# Designing a minibinder for an Anaplasma adenylyltransferase

Our target was a probable nicotinate-nucleotide adenylyltransferase from Anaplasma. The site comprised loop residues, including Pro12, Pro13, His14 and His48, and helical ones, including Glu15, Leu18, Asp52, Met56 and Val60.

Target sequence: MVVGILGGSFDPPHEGHLHVASELMKLLQLDAVWWIVAINPQKLEGAHSLEDRVSMVENVIARYRSMKVMCADSPYSYKVVRNLQAKYPRARFVWIAGSDTLSTMHKWYRWEQFCKLLPIVLLERPGYVYNVLRMPFAVAMECERVPDLKFLLNKRRKGWNIVRGKICTASSTQIRNAMPKRRGTAVY

Starting binder: MITIRQLIDRAKSEFGGILDVFIRAYFKSFLRRNGLDPSLANSGEVSDELADRFIEYVRKLKKNQ

Predicted starting complex, target first:
Amino acid sequence: MVVGILGGSFDPPHEGHLHVASELMKLLQLDAVWWIVAINPQKLEGAHSLEDRVSMVENVIARYRSMKVMCADSPYSYKVVRNLQAKYPRARFVWIAGSDTLSTMHKWYRWEQFCKLLPIVLLERPGYVYNVLRMPFAVAMECERVPDLKFLLNKRRKGWNIVRGKICTASSTQIRNAMPKRRGTAVY
Amino acid sequence: MITIRQLIDRAKSEFGGILDVFIRAYFKSFLRRNGLDPSLANSGEVSDELADRFIEYVRKLKKNQ
Repeated sequence: MVVGILGGSFDPPHEGHLHVASELMKLLQLDAVWWIVAINPQKLEGAHSLEDRVSMVENVIARYRSMKVMCADSPYSYKVVRNLQAKYPRARFVWIAGSDTLSTMHKWYRWEQFCKLLPIVLLERPGYVYNVLRMPFAVAMECERVPDLKFLLNKRRKGWNIVRGKICTASSTQIRNAMPKRRGTAVY
Repeated sequence: MITIRQLIDRAKSEFGGILDVFIRAYFKSFLRRNGLDPSLANSGEVSDELADRFIEYVRKLKKNQ
């Protein structure tokens, strides 16, 4: 069983989150995607409670039989993944996110070891600058980048890559043309 | 009074094409935060006052994205 882990604050969940989940589920042939809601997001006034964020994700994913929502059991993605691997030793986990995550991944707790813990696949979003490969994580972990997705997922089982999804209709692209950097998509 | 469909369409115009499922999720969260029954998101109509308050809430969500 191959399970994608989509971590974030989901405050609120938006079309970009669902696009990453649905596109990578198809491209990587994942059996499931687990939406992991961060427990301690740094937020502006008016932030939603954990319960609200969980409830909104539940509503968004209700039509997807292979998606479920869970709460992070740690503020650190490294520990969340280690705990999941210990609890589900027969599952194979894949960390999935949008490529915008590269702007902050170098700040994650034990981010170098995180890259060696499981496969990381990042979906390049339409309208983002192609220079994401120059971000500190991408530069520092260049030797851990695995262009062959089948090899990454089935043989090496650690490392990272960026993939292009199908560029869909203008509707999704138009909504996010301004491309604000959302702090709510990272788990610390 | 406006219908849930009309409310959804009004809220979608704030985002320029977001899927209905997100607006419905946001509306249920809005109802809970205001001490209202989330099942109103499945009913046929809401007051114009409640609709205006929800649109303001949606604008704040968009602003924070």

This 65-residue minibinder met the site mainly through its second helix, supported by its third. All structures and effects on binding here are a model's best guesses, not measurements. Each step mutated the best design so far, the template. Mutated residues are always the binder's, and their partners are the target's.

## Step 1

We began with glutamate in place of Phe15, glutamine in place of Gly17 and tyrosine in place of Leu61. Phe15 had no lasting contact, Gly17 grazed Glu15, and Leu61 rested on Pro12.

Due to these mutations, the predicted interaction was severely undermined. The contacts hardly changed, so they offered no explanation.

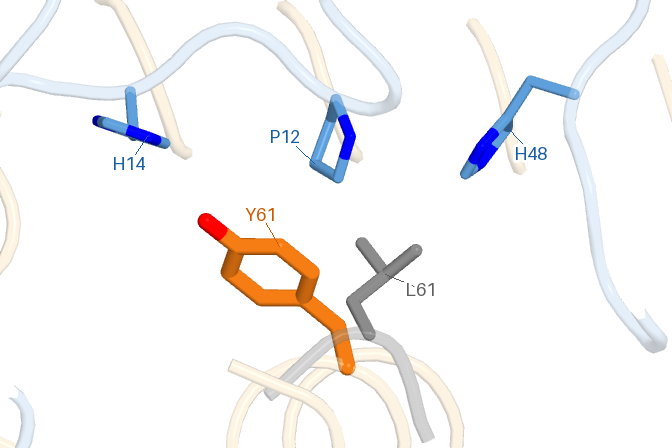
Tyrosine (orange) in place of Leu61 (gray), with the target's Pro12, His14 and His48 in blue. Each close-up shows one of several predicted models, with close polar atoms joined by dashes; the text follows the consensus of the predictions, so the two can differ.

## Step 2

Next came tryptophan in place of Phe22 and glutamate in place of Asn64. Phe22 nestled among Pro13, His14, Glu15, Leu18 and Val60, while Asn64 had no regular partner.

The modelled binding outcome, compared with the template, was a heavy loss. The variant could not be placed reliably. Tryptophan may have been too large for that hollow, though it was not tested alone.

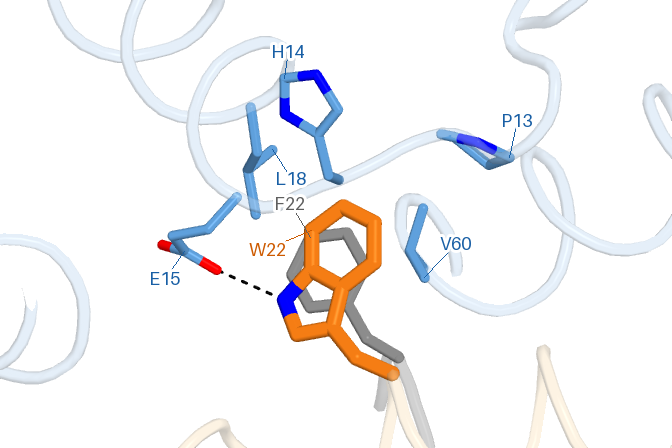
Tryptophan in place of Phe22, with Pro13, His14, Glu15, Leu18 and Val60.

## Step 3

Here we had alanine in place of Ser29, which lay against Met56.

With this mutation, affinity was predicted to increase, and the variant became the template. Alanine kept the contact, the binder shifted, and Arg33 gained a hydrogen bond to the backbone of Gly46. A methyl group probably suited the greasy methionine better than a polar hydroxyl had.

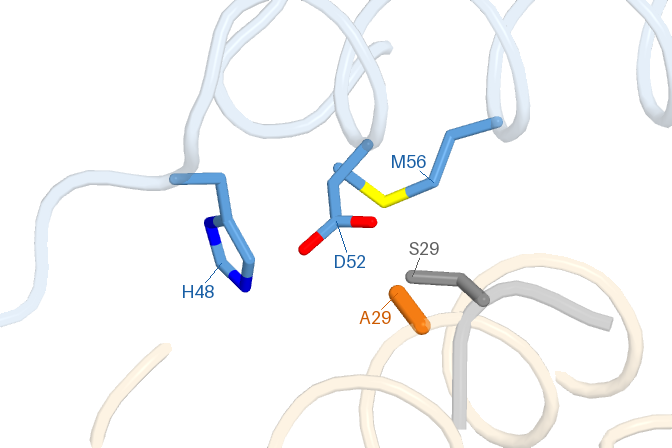
Alanine in place of Ser29, with His48, Asp52 and Met56.

## Step 4

One helical turn earlier came glycine in place of Ala25, another neighbor of Met56.

By the model's reckoning, this was a much weaker binder than the template. Glycine only brushed Met56 and Asn59. Removing the methyl group likely left a gap and loosened the helix.

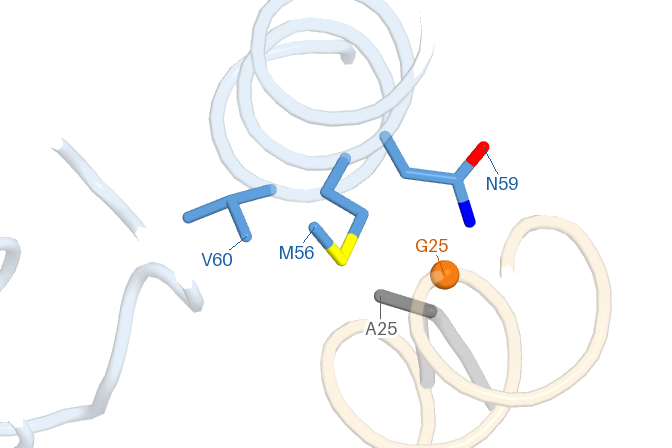
Glycine in place of Ala25, with Met56, Asn59 and Val60.

## Step 5

In the third helix we tried isoleucine in place of Val58, which had no lasting target contact.

Predicted affinity was roughly preserved, and the template stayed. Isoleucine found no partner either.

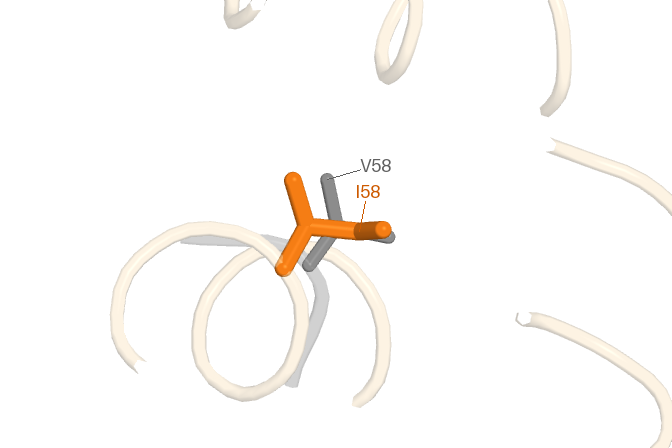
Isoleucine in place of Val58, with no target residue close enough to draw.

## Step 6

This step put phenylalanine in place of Leu19, lysine in place of Arg33 and asparagine in place of Gln65. Leu19's backbone hydrogen-bonded to Glu15, and Gln65 grazed His14. Arg33 lay against Gly46 and His48, hydrogen-bonding to the backbone of Gly46 and Ala47.

Swapping these in left a weaker predicted binder. Phe19 kept the bond and leaned on Glu15, and Asn65 skimmed Asp11 and Pro12. Lys33, however, lost the backbone bonds. The likeliest cost was arginine's branched, hydrogen-donating tip, which lysine lacks.

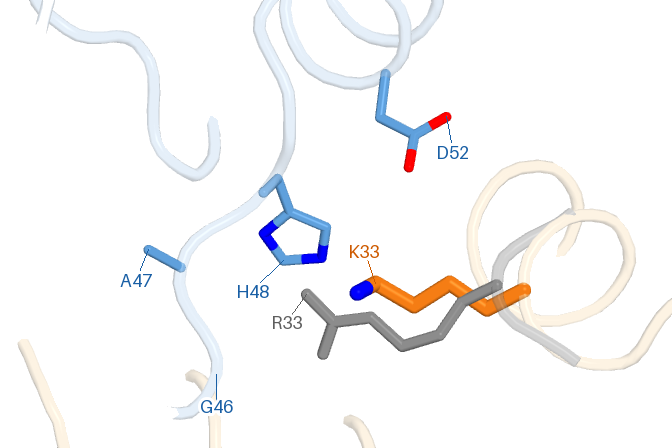
Lysine in place of Arg33, with Gly46, Ala47, His48 and Asp52.

## Step 7

We then had aspartate in place of Ala25, beside Met56, and tyrosine in place of Arg33, which held the loop from Gly46 to His48.

These mutations badly undermined the modelled interaction, leaving no trustworthy pose. Either could have been responsible, by pressing a charge against methionine or by removing the bonds to the loop.

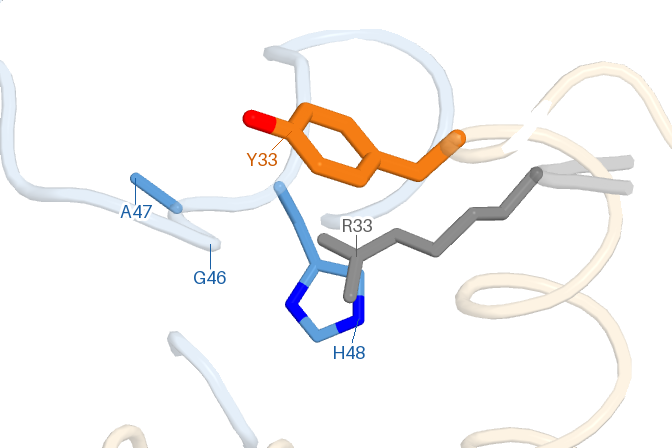
Tyrosine in place of Arg33, with Gly46, Ala47 and His48.

## Step 8

Now came threonine in place of Lys28, proline in place of Ala29 and glutamine in place of Lys60. Lys28 brushed Asn59, Ala29 met Met56, and Lys60 had no regular partner.

The predicted outcome was a gain, and all three were carried forward. Pro29 reached His48 and Asp52 as well as Met56. Thr28 skimmed Ser55 and Asn59, Gln60 remained unengaged, and Ile18 lost its packing against Glu15. Proline often strains a helix, but its compact ring may have filled this spot better. Its share of the gain was not isolated.

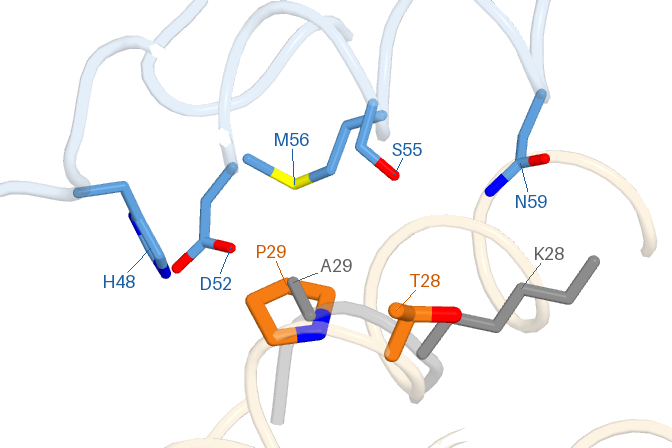
Proline in place of Ala29 and threonine in place of Lys28, with His48, Asp52, Ser55, Met56 and Asn59.

## Step 9

On this template we revisited isoleucine in place of Val58, which still did not engage the target.

Affinity was expected to stay about put, so valine remained. Isoleucine again made no lasting contact, presumably lying too far away to matter.

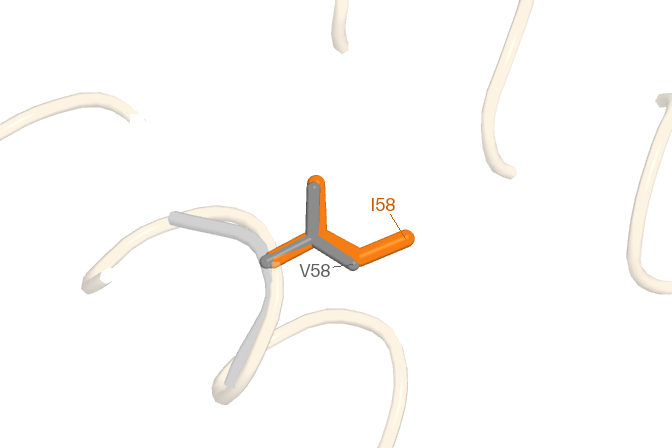
Isoleucine in place of Val58, with no target residue within drawing range.

## Step 10

Next were valine in place of Tyr26 and asparagine in place of Arg33. Tyr26 lay against Pro12 and Met56 and hydrogen-bonded to the backbone of Pro13. Arg33 still held its loop.

The model judged this variant far weaker than the template. The binder shifted, with Val26 still meeting Pro12 and Met56 but Asn33 only grazing His48 and Asp52. Both positions had lost their bonds to the target's backbone, a plausible cause.

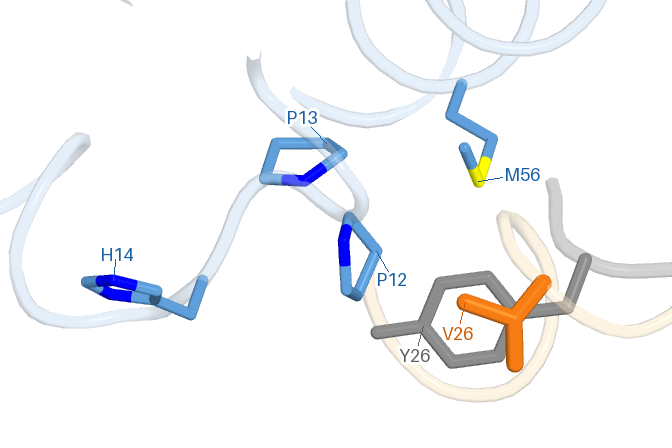
Valine in place of Tyr26, with Pro12, Pro13, His14 and Met56.

## Step 11

This step combined methionine in place of Ala25, leucine in place of Tyr57 and tyrosine in place of Gln65. Ala25 met Met56, Tyr57 both leaned on and hydrogen-bonded to His48, and Gln65 rested on His14.

Where these were made, computed affinity fell steeply, and no dependable arrangement emerged. Crowding at position 25 and the loss of Tyr57's hydroxyl were both reasonable suspects.

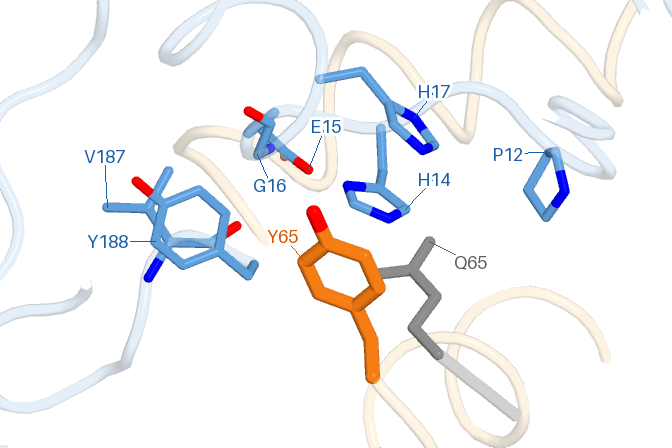
Tyrosine in place of Gln65 near Pro12, His14 and Glu15, with the variant laid onto the template's pose.

## Step 12

In the first helix we tried glutamine in place of Glu14, which had no regular partner.

Swapping it in left an about equally good predicted binder, and the template stood. Glutamine also stayed clear of the target, so this charge seemed unimportant.

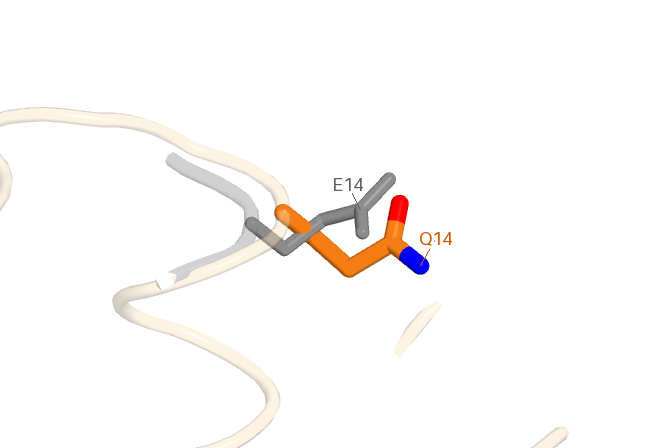
Glutamine in place of Glu14, with no target residue near enough to show.

## Step 13

Then came valine in place of Leu19, by now only grazing Glu15, and tyrosine in place of Arg32, which formed a salt bridge with Asp52.

The predicted interaction was greatly weakened. Val19 still brushed Glu15, but Tyr32 made only slight contact with Asp52. Losing the charge pair was the likelier cause.

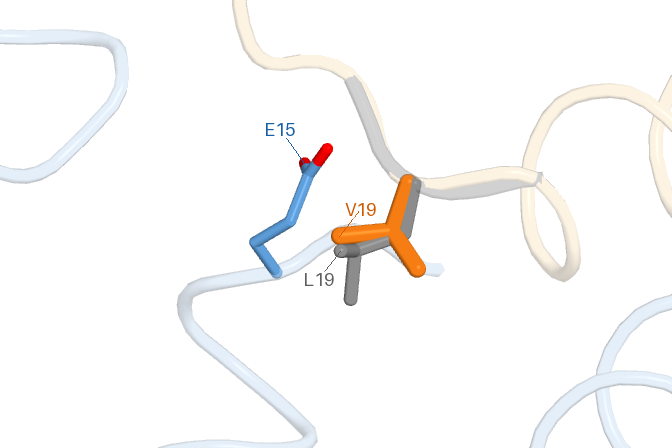
Valine in place of Leu19 near Glu15, with the old binder laid onto the new pose.

## Step 14

Here we had methionine in place of Leu19, at the edge of Glu15, and isoleucine in place of Gly44, a loop residue without lasting contact.

The modelled outcome was a gain, and both entered the template. Met19 restored the hydrogen bond from its backbone to Glu15 and settled against Leu18, while Ile44 found no partner. Methionine's long, flexible chain may have helped by reaching that leucine, though an indirect effect of Ile44 remained possible.

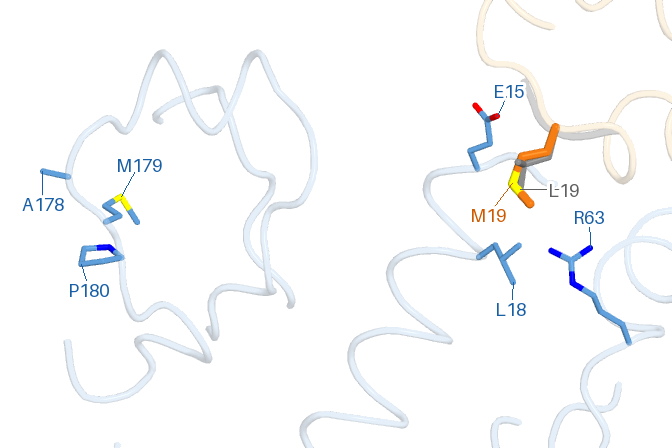
Methionine in place of Leu19, with Glu15, Leu18 and Arg63 among the surrounding residues.

## Step 15

This step brought phenylalanine in place of Pro29, leucine in place of Arg32 and leucine in place of Gln65. Pro29 fitted against His48, Asp52 and Met56, Arg32 paired with Asp52, and Gln65 lay on His14.

With these mutations, affinity was expected to drop sharply, and the model could not settle on a placement. Phenylalanine probably overfilled its space, and leucine could not form Arg32's salt bridge.

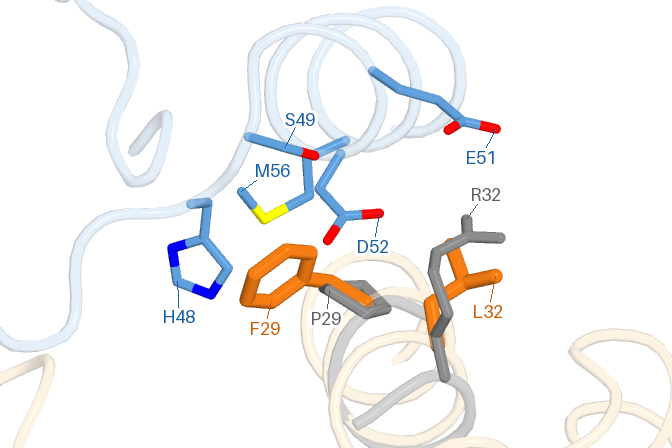
Phenylalanine in place of Pro29 and leucine in place of Arg32 near His48, Asp52 and Met56, with the variant laid onto the template's pose.

## Step 16

We also tried glutamate in place of Ile18, which brushed Glu15, and valine in place of Thr28, which skimmed Ser55 and Asn59.

By the model's reckoning, this was a far weaker binder. Both contacts stayed slight, and Lys62 even gained a salt bridge with Glu15. Repulsion between Glu18 and Glu15 was conceivable, but the contacts did not explain the result.

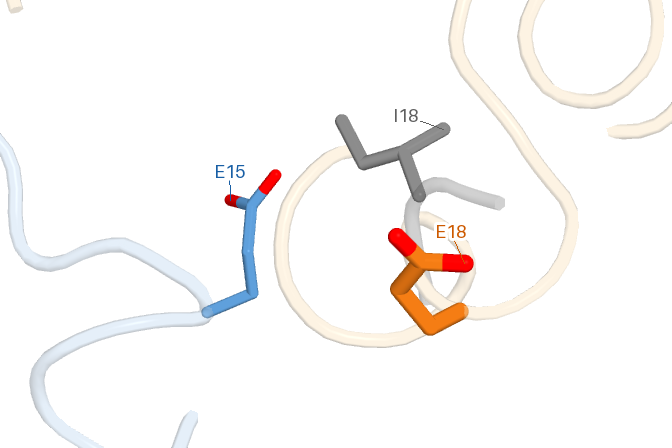
Glutamate in place of Ile18 near Glu15, with the old binder laid onto the new pose.

## What the target wanted

The best design came from step 14 and carried Met19, Thr28, Pro29, Ile44 and Gln60. It was predicted to bind far better than the starting binder, with a confidently modelled interface.

Final binder: MITIRQLIDRAKSEFGGIMDVFIRAYFTPFLRRNGLDPSLANSIEVSDELADRFIEYVRQLKKNQ

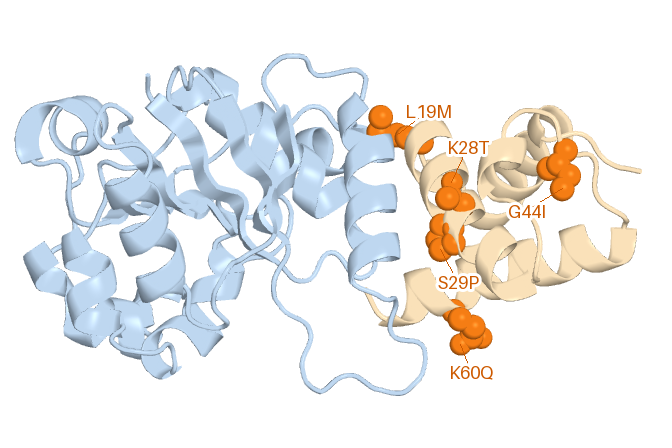
The final complex, with the target pale blue, the binder pale orange and side chains that differ from the start as orange spheres.

So what did the predictions favor? Against Met56, they favored compact nonpolar side chains: alanine at binder position 25, and proline or alanine at 29. Beside these, Val21 and Phe22 covered Val60, Phe22 and Met19 met Leu18, and Tyr26 and Leu61 covered Pro12.

Around that core, the favored design kept polar groups with specific partners: Tyr26 with the backbone of Pro13, Arg32 with Asp52, Arg33 with the backbone of Gly46 and Ala47, and Tyr57 with His48. Conservative mutations at binder positions 14 and 58 made little difference.

The clearest thing to avoid was glycine at 25. On the less certain evidence of combined mutations, the predictions also argued against more bulk at 22, large side chains at 25 or 29, acids at 18 or 25, and giving up either arginine or either tyrosine.